Target, the N-terminal domain-containing RsbT co-antagonist protein RsbRD from a Deltaproteobacteria bacterium: MEDLVINELTAIKTMVIRWKEAYLRDAPLDGGGEFLVEEFREEVTSYVVPYVRRLFENKYLNEAEVSDFLGSCYLQVEELQNALEELEHSWLRIVDKG

Starting binder, a nanobody (VHH): QVQLVESGGGVVQPGRSLRLSCAASGSVSTISVMGWYRQAPGKQRELVASIRIEGGKTNYADSVKGRFTISRDNSKNTMYLQMNSLKPEDTAVYYCYARSIDISDIARSTPELYWGQGTQVTVSS

Here is the predicted structure of the unmutated complex.
Amino acid sequence: MEDLVINELTAIKTMVIRWKEAYLRDAPLDGGGEFLVEEFREEVTSYVVPYVRRLFENKYLNEAEVSDFLGSCYLQVEELQNALEELEHSWLRIVDKG
Amino acid sequence: QVQLVESGGGVVQPGRSLRLSCAASGSVSTISVMGWYRQAPGKQRELVASIRIEGGKTNYADSVKGRFTISRDNSKNTMYLQMNSLKPEDTAVYYCYARSIDISDIARSTPELYWGQGTQVTVSS
């Protein structure tokens, strides 16, 4: 894999992580997180997948490298889902006791 | 920086209609999605409807499909929710929401989410 390609994939992965952090920062804690997770998944699918597919079609990446990179990006979507569910469960416990 | 201001809430009888408005101001050219959430007393906040600015794709909660319509007026940076055939279970605070991202430099941008202060809709006989 060329150094330029490595740098570009690293930049894209950093962007995906920043997107996750922004959703976590700005999400309401009192519900609705499921729909924000779907929006984040759609962003990855709409902006990251076509770029990585083009790298594959132009022989910059093989199939395993595509699968590994996209898997790592979608793992961020799963991490957002888990984090929002935990925050929402904690909020429900506070409201029930108060 | 985006500010959202809701209007159009009120008290109505079941079966009637209301139209909610959400005016966006500030850095509105970067808004990519707008929508409505609602929260009834003692319930979690839930999506009602959303619209993507590019392409106009809409999404609706199952409970409002066929009764509510989301739309926007590009010239006024205003989004609307037409609520027909209102039911008591539609009673809630309705929040306008927007997501912004600068698609001209997507790799360096961070999405921002913005929420309005909410407008009360009460459906009561």

The site is largely helical. It includes the target's Met15, Trp19 and Tyr23, a loop from Ala27 to Gly32, and a stretch from Phe35 to Tyr47 that carries three glutamates, Glu39, Glu42 and Glu43. Numbering is sequential along each chain and follows no antibody scheme. All structures and binding effects described here are computed, not measured. Each round alters the best design so far, called the parent.

The first round makes R52F in CDR2, and the modelled interaction gets stronger. Arg52 forms a salt bridge with the target's Glu43, whereas Phe52 lies against all three glutamates. The binder's Ser32 also gains a hydrogen bond to Glu43. Glutamate has an aliphatic stem, and covering several of these may be worth more than one ion pair. This design becomes the parent.

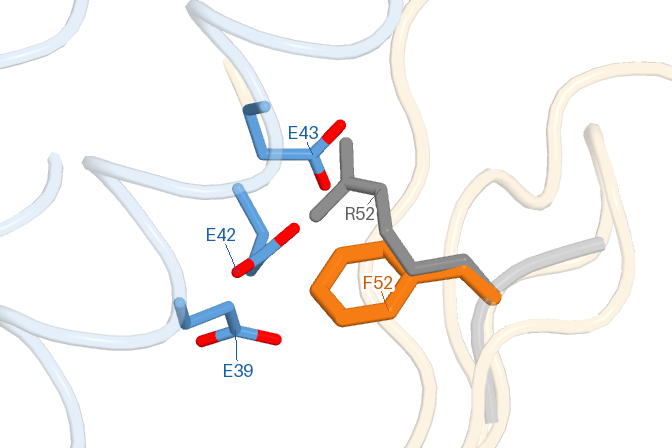
R52F beside the target's Glu39, Glu42 and Glu43, with the old binder laid onto the new pose and the old side chain gray, the new one orange and target residues blue. The close-ups each come from a single predicted structure, whose polar contacts are dashed; some don't hold up in repeat predictions, and the text doesn't count them.

Round two pairs I106P with L113E in CDR3, and the modelled interaction becomes much weaker. In the parent, Ile106 touches the target's Met15, Trp19 and Tyr47, and Leu113 rests against its Asp26. The variant cannot be placed reliably. Proline could distort the loop, and glutamate could repel Asp26, but the two effects cannot be separated.

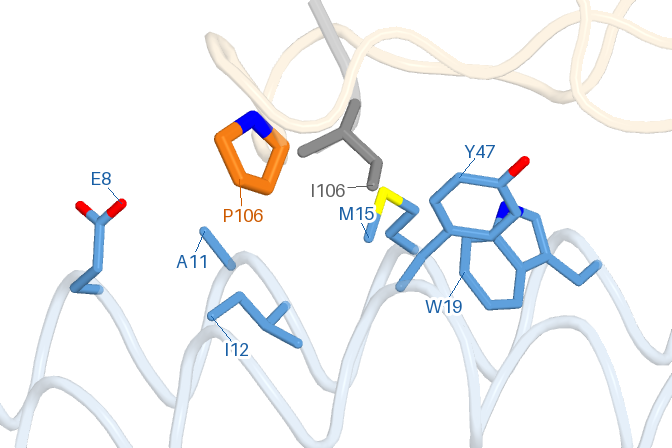
I106P, with the target's Met15, Trp19 and Tyr47 among the residues drawn.

With E112S, also in CDR3, the modelled interaction weakens. Neither Glu112 in this parent nor the serine keeps a steady contact with the target, so the contacts leave the loss unexplained.

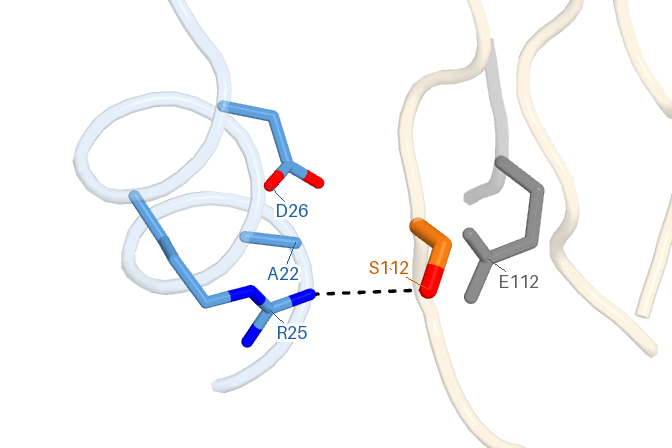
E112S with the target's Ala22, Arg25 and Asp26.

L113R, tested alone, gives a weaker modelled interaction. Arginine might seem a natural partner for the target's Asp26, which Leu113 touches, yet no dependable binding arrangement emerges. Leucine's nonpolar shape may matter more here than complementary charge.

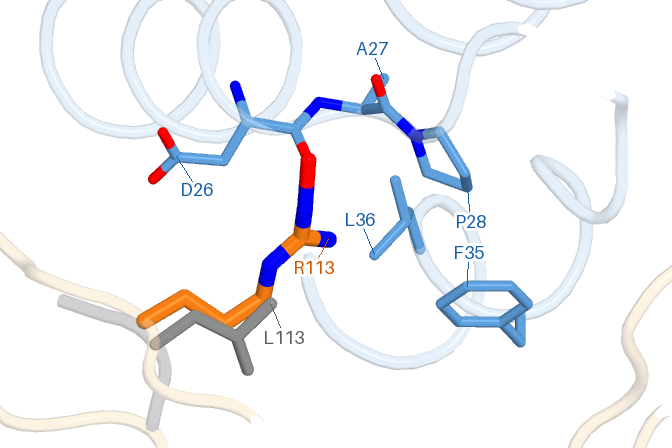
L113R with the target's Asp26, Pro28 and Leu36 among its neighbours.

Round five combines F52Y with I103H in CDR3, and the modelled interaction grows much stronger. Of the target's three glutamates, Tyr52 retains only Glu42. His103 keeps isoleucine's contact with the target's Tyr47 and adds a hydrogen bond to Glu43, while the bond from the binder's Ser32 disappears. In the framework, the binder's Gln44 now reaches the target's Trp91 and Leu92. Histidine plausibly suits a spot that is both aromatic and acidic, although this round cannot apportion the gain. Both substitutions are carried forward.

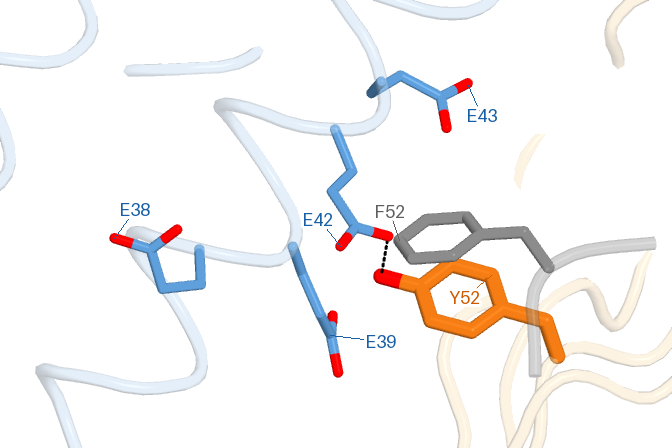
F52Y with the target's Glu38, Glu39, Glu42 and Glu43.

Under Y97N, at the base of CDR3, the modelled interaction weakens sharply. Tyr97 lies against the target's Leu36 and Glu39 and hydrogen-bonds to the latter. Asparagine is also polar, but it holds no steady contact, probably because it is too short.

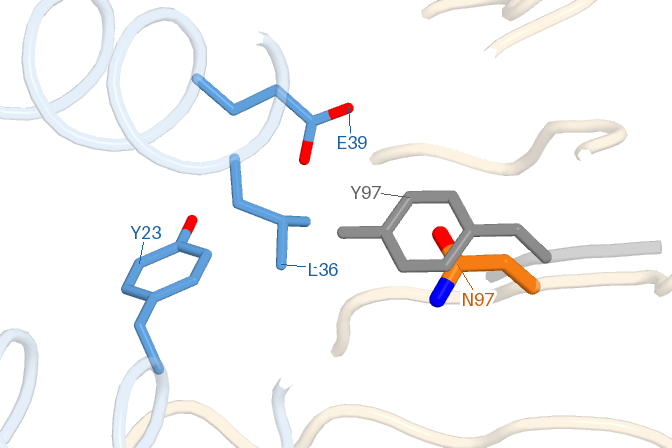
Y97N with the target's Tyr23, Leu36 and Glu39.

Y97F at the same position makes the modelled interaction weaker. Without the hydroxyl, the hydrogen bond to the target's Glu39 is gone, and the ring meets Phe35 in place of Leu36 and Glu39. The binder's Tyr52 picks up a bond to Glu39, apparently without compensating. The loss is smaller than with asparagine, suggesting that bulk has value of its own.

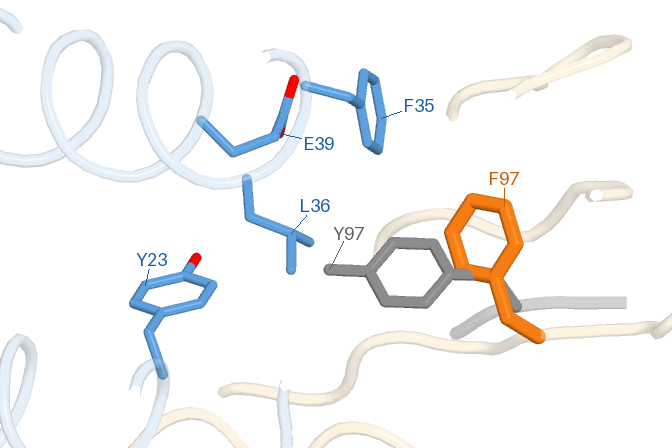
Y97F with the target's Tyr23, Phe35, Leu36 and Glu39.

Round eight introduces V33R in CDR1, and a far weaker modelled interaction results. Arginine keeps valine's contact with the target's Glu39 and even adds a salt bridge to Glu42. However, framework contacts with the target's Pro28, Gly32 and Leu92 are lost, so the long side chain may unsettle the wider fit.

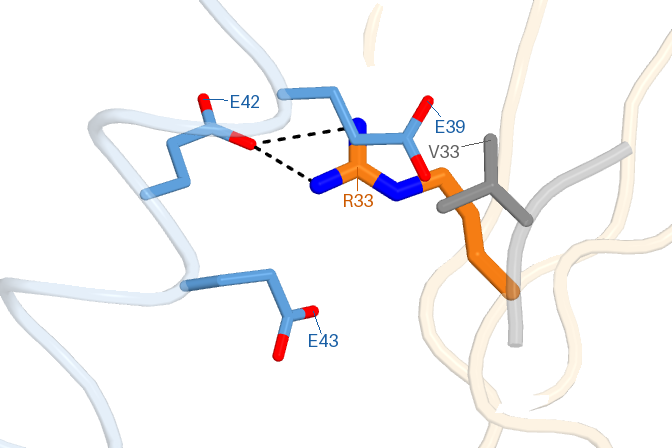
V33R with the target's Glu39, Glu42 and Glu43.

The modelled interaction is much weaker with L113V. In the current parent, Leu113 touches the target's Tyr23, Asp26 and Leu36, and its backbone hydrogen-bonds to Asp26. Valine keeps only a contact with Asp26. Being hydrophobic is apparently insufficient without leucine's reach.

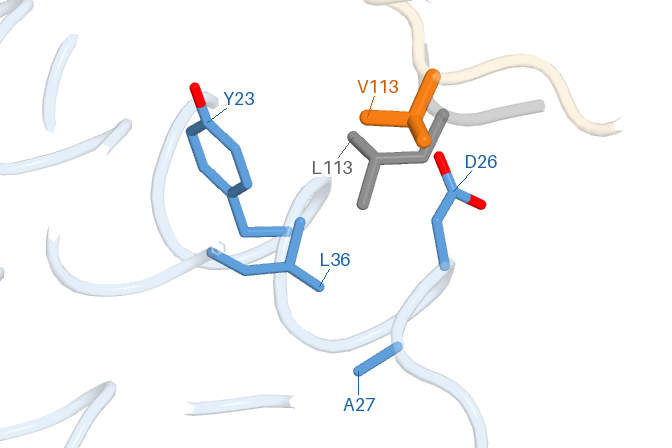
L113V with the target's Tyr23, Asp26, Ala27 and Leu36.

In round ten, Y97G greatly weakens the modelled interaction. Glycine removes both the ring and the hydroxyl that engage the target's Leu36 and Glu39, and the binder's placement becomes uncertain. An empty space and a more flexible loop base could both contribute.

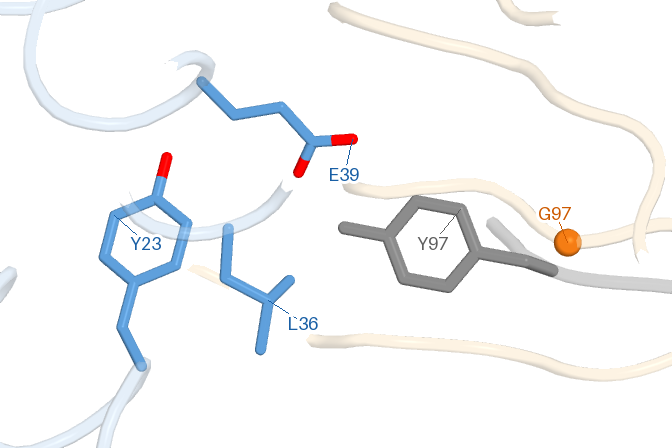
Y97G with the target's Tyr23, Leu36 and Glu39.

H103V leaves the modelled interaction far weaker. Valine cannot reproduce histidine's hydrogen bond to the target's Glu43 and offers less surface to Tyr47, and no trustworthy complex is predicted. This supports a role for His103, though it does not show how much of round five's gain is due to it.

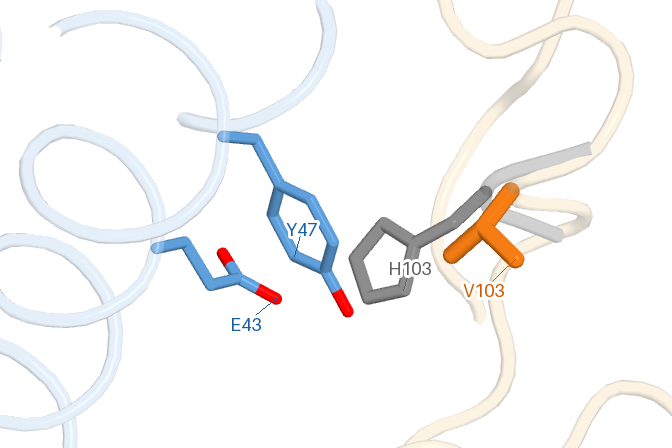
H103V with the target's Glu43 and Tyr47.

Round twelve makes V33A, and the modelled interaction loses much of its strength. Valine sits against the target's Glu39, which alanine only grazes. Since both a longer and a shorter side chain fare badly, position 33 seems to need a close match in size.

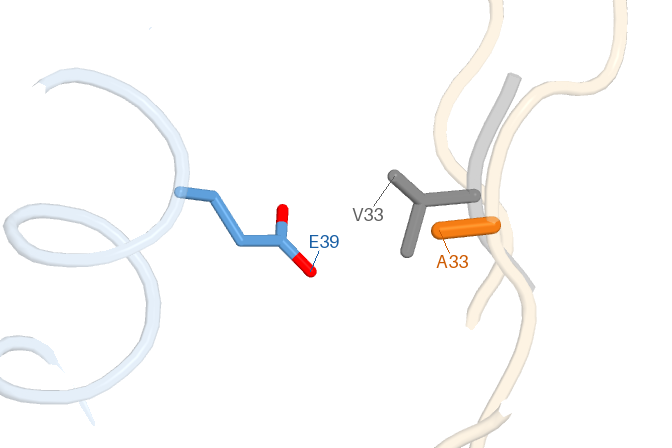
V33A with the target's Glu39.

With P111L in CDR3, the modelled interaction strengthens. Leucine preserves proline's contacts with the target's Trp19, Ala22 and Tyr23 and adds a backbone hydrogen bond to Arg25. Nearby, the binder's Ser109 comes to touch the target's Met15. Releasing proline's constraint may let the loop settle better while keeping this hydrophobic patch covered. The variant becomes the parent.

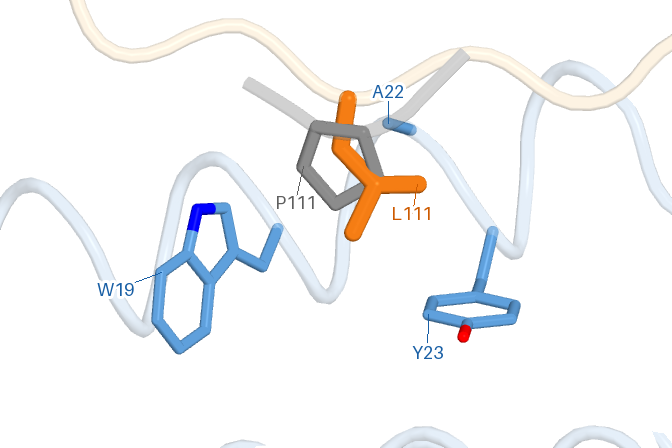
P111L with the target's Trp19, Ala22 and Tyr23.

Y97L yields a weaker modelled interaction. Like phenylalanine, leucine trades the target's Leu36 and Glu39 for Phe35 and cannot make tyrosine's hydrogen bond. The pattern at this position suggests that nonpolar bulk limits the damage, while tyrosine supplies both bulk and a polar tip that reaches Glu39.

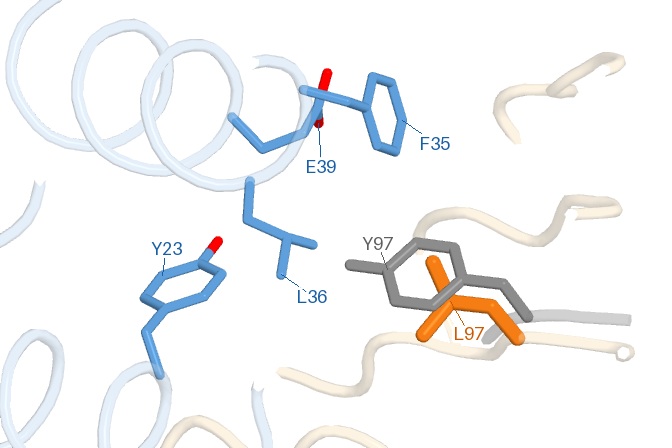
Y97L with the target's Tyr23, Phe35, Leu36 and Glu39.

Round fifteen joins R99Y and L111F, both in CDR3, and the modelled interaction gets much weaker. The parent's Arg99 hydrogen-bonds to the target's Tyr23 and forms a salt bridge with Glu43, while Leu111 covers the patch around Trp19. The variant has no well-defined position on the target. The lost charge, crowding by the new rings, or both could be responsible.

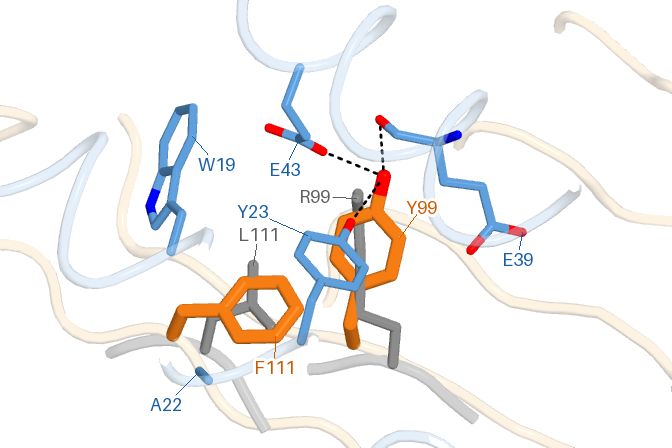
L111F and R99Y with the target's Trp19, Ala22, Tyr23, Glu39 and Glu43.

After I106Y, the modelled interaction is essentially unchanged. Tyrosine keeps the contacts that isoleucine now makes with the target's Ala11, Ile12 and Met15, and extends to Glu8. There seems to be room for a larger side chain but no clear benefit, and the parent keeps Ile106.

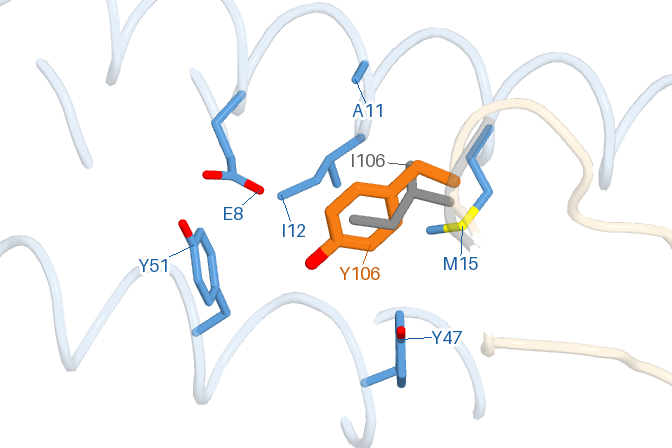
I106Y with the target's Glu8, Ala11, Ile12 and Met15 among the residues drawn.

L113S makes the modelled interaction far weaker. Serine touches and hydrogen-bonds to the target's Asp26 but gives up Tyr23 and Leu36, and the binder's Tyr97 also loses Leu36. As with valine, a short side chain appears unable to span this hydrophobic surface.

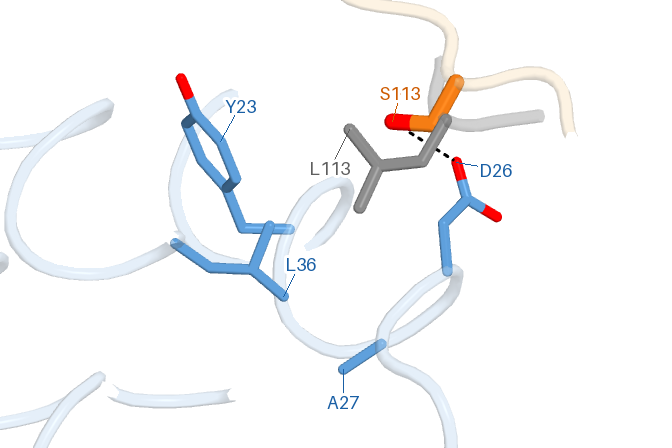
L113S with the target's Tyr23, Asp26, Ala27 and Leu36.

The best design is the one from round thirteen, carrying R52Y, I103H and P111L. Its modelled interaction is much stronger than that of the starting nanobody, and its interface is predicted with confidence.

Final binder: QVQLVESGGGVVQPGRSLRLSCAASGSVSTISVMGWYRQAPGKQRELVASIYIEGGKTNYADSVKGRFTISRDNSKNTMYLQMNSLKPEDTAVYYCYARSIDHSDIARSTLELYWGQGTQVTVSS

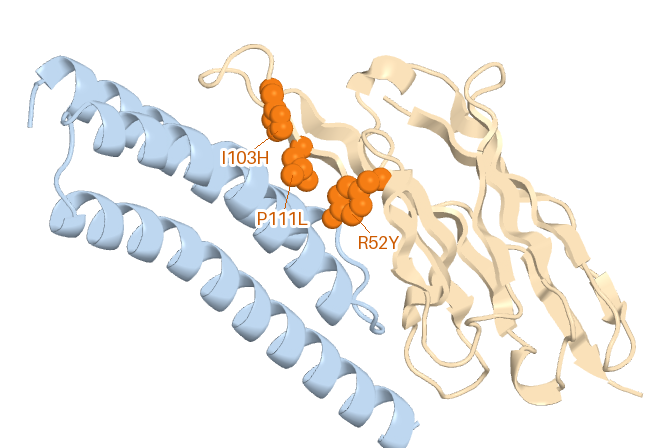
The whole final complex, with the target pale blue, the binder pale orange and the side chains that differ from the start as orange spheres.

Against this target, the predictions favor a CDR3 that covers hydrophobic surface while placing hydrogen-bond donors beside the glutamates. Leucines at binder positions 111 and 113 together cover the target's Trp19, Ala22, Tyr23 and Leu36, and their backbones bond to Arg25 and Asp26. Tyr97 suits the target's Leu36 and Glu39, and His103 suits its Glu43 and Tyr47. Arg99 also engages Glu43, though it is never varied alone. An aromatic ring is favored at binder position 52 and a compact valine at 33, while 106 accepts isoleucine or tyrosine. The binder's Gln39, Gln44, Arg45 and Trp115 hold the target's loop around Pro28 and Asp30, but remain untested.

The predictions disfavor shortening the side chains at binder positions 33, 97, 103 and 113, removing the hydroxyl of Tyr97, and replacing Glu112 with serine. They also disfavor adding arginine at 33 or 113 merely because acidic residues are near. On this surface, shape and well-placed hydrogen bonds appear to count for more than extra positive charge.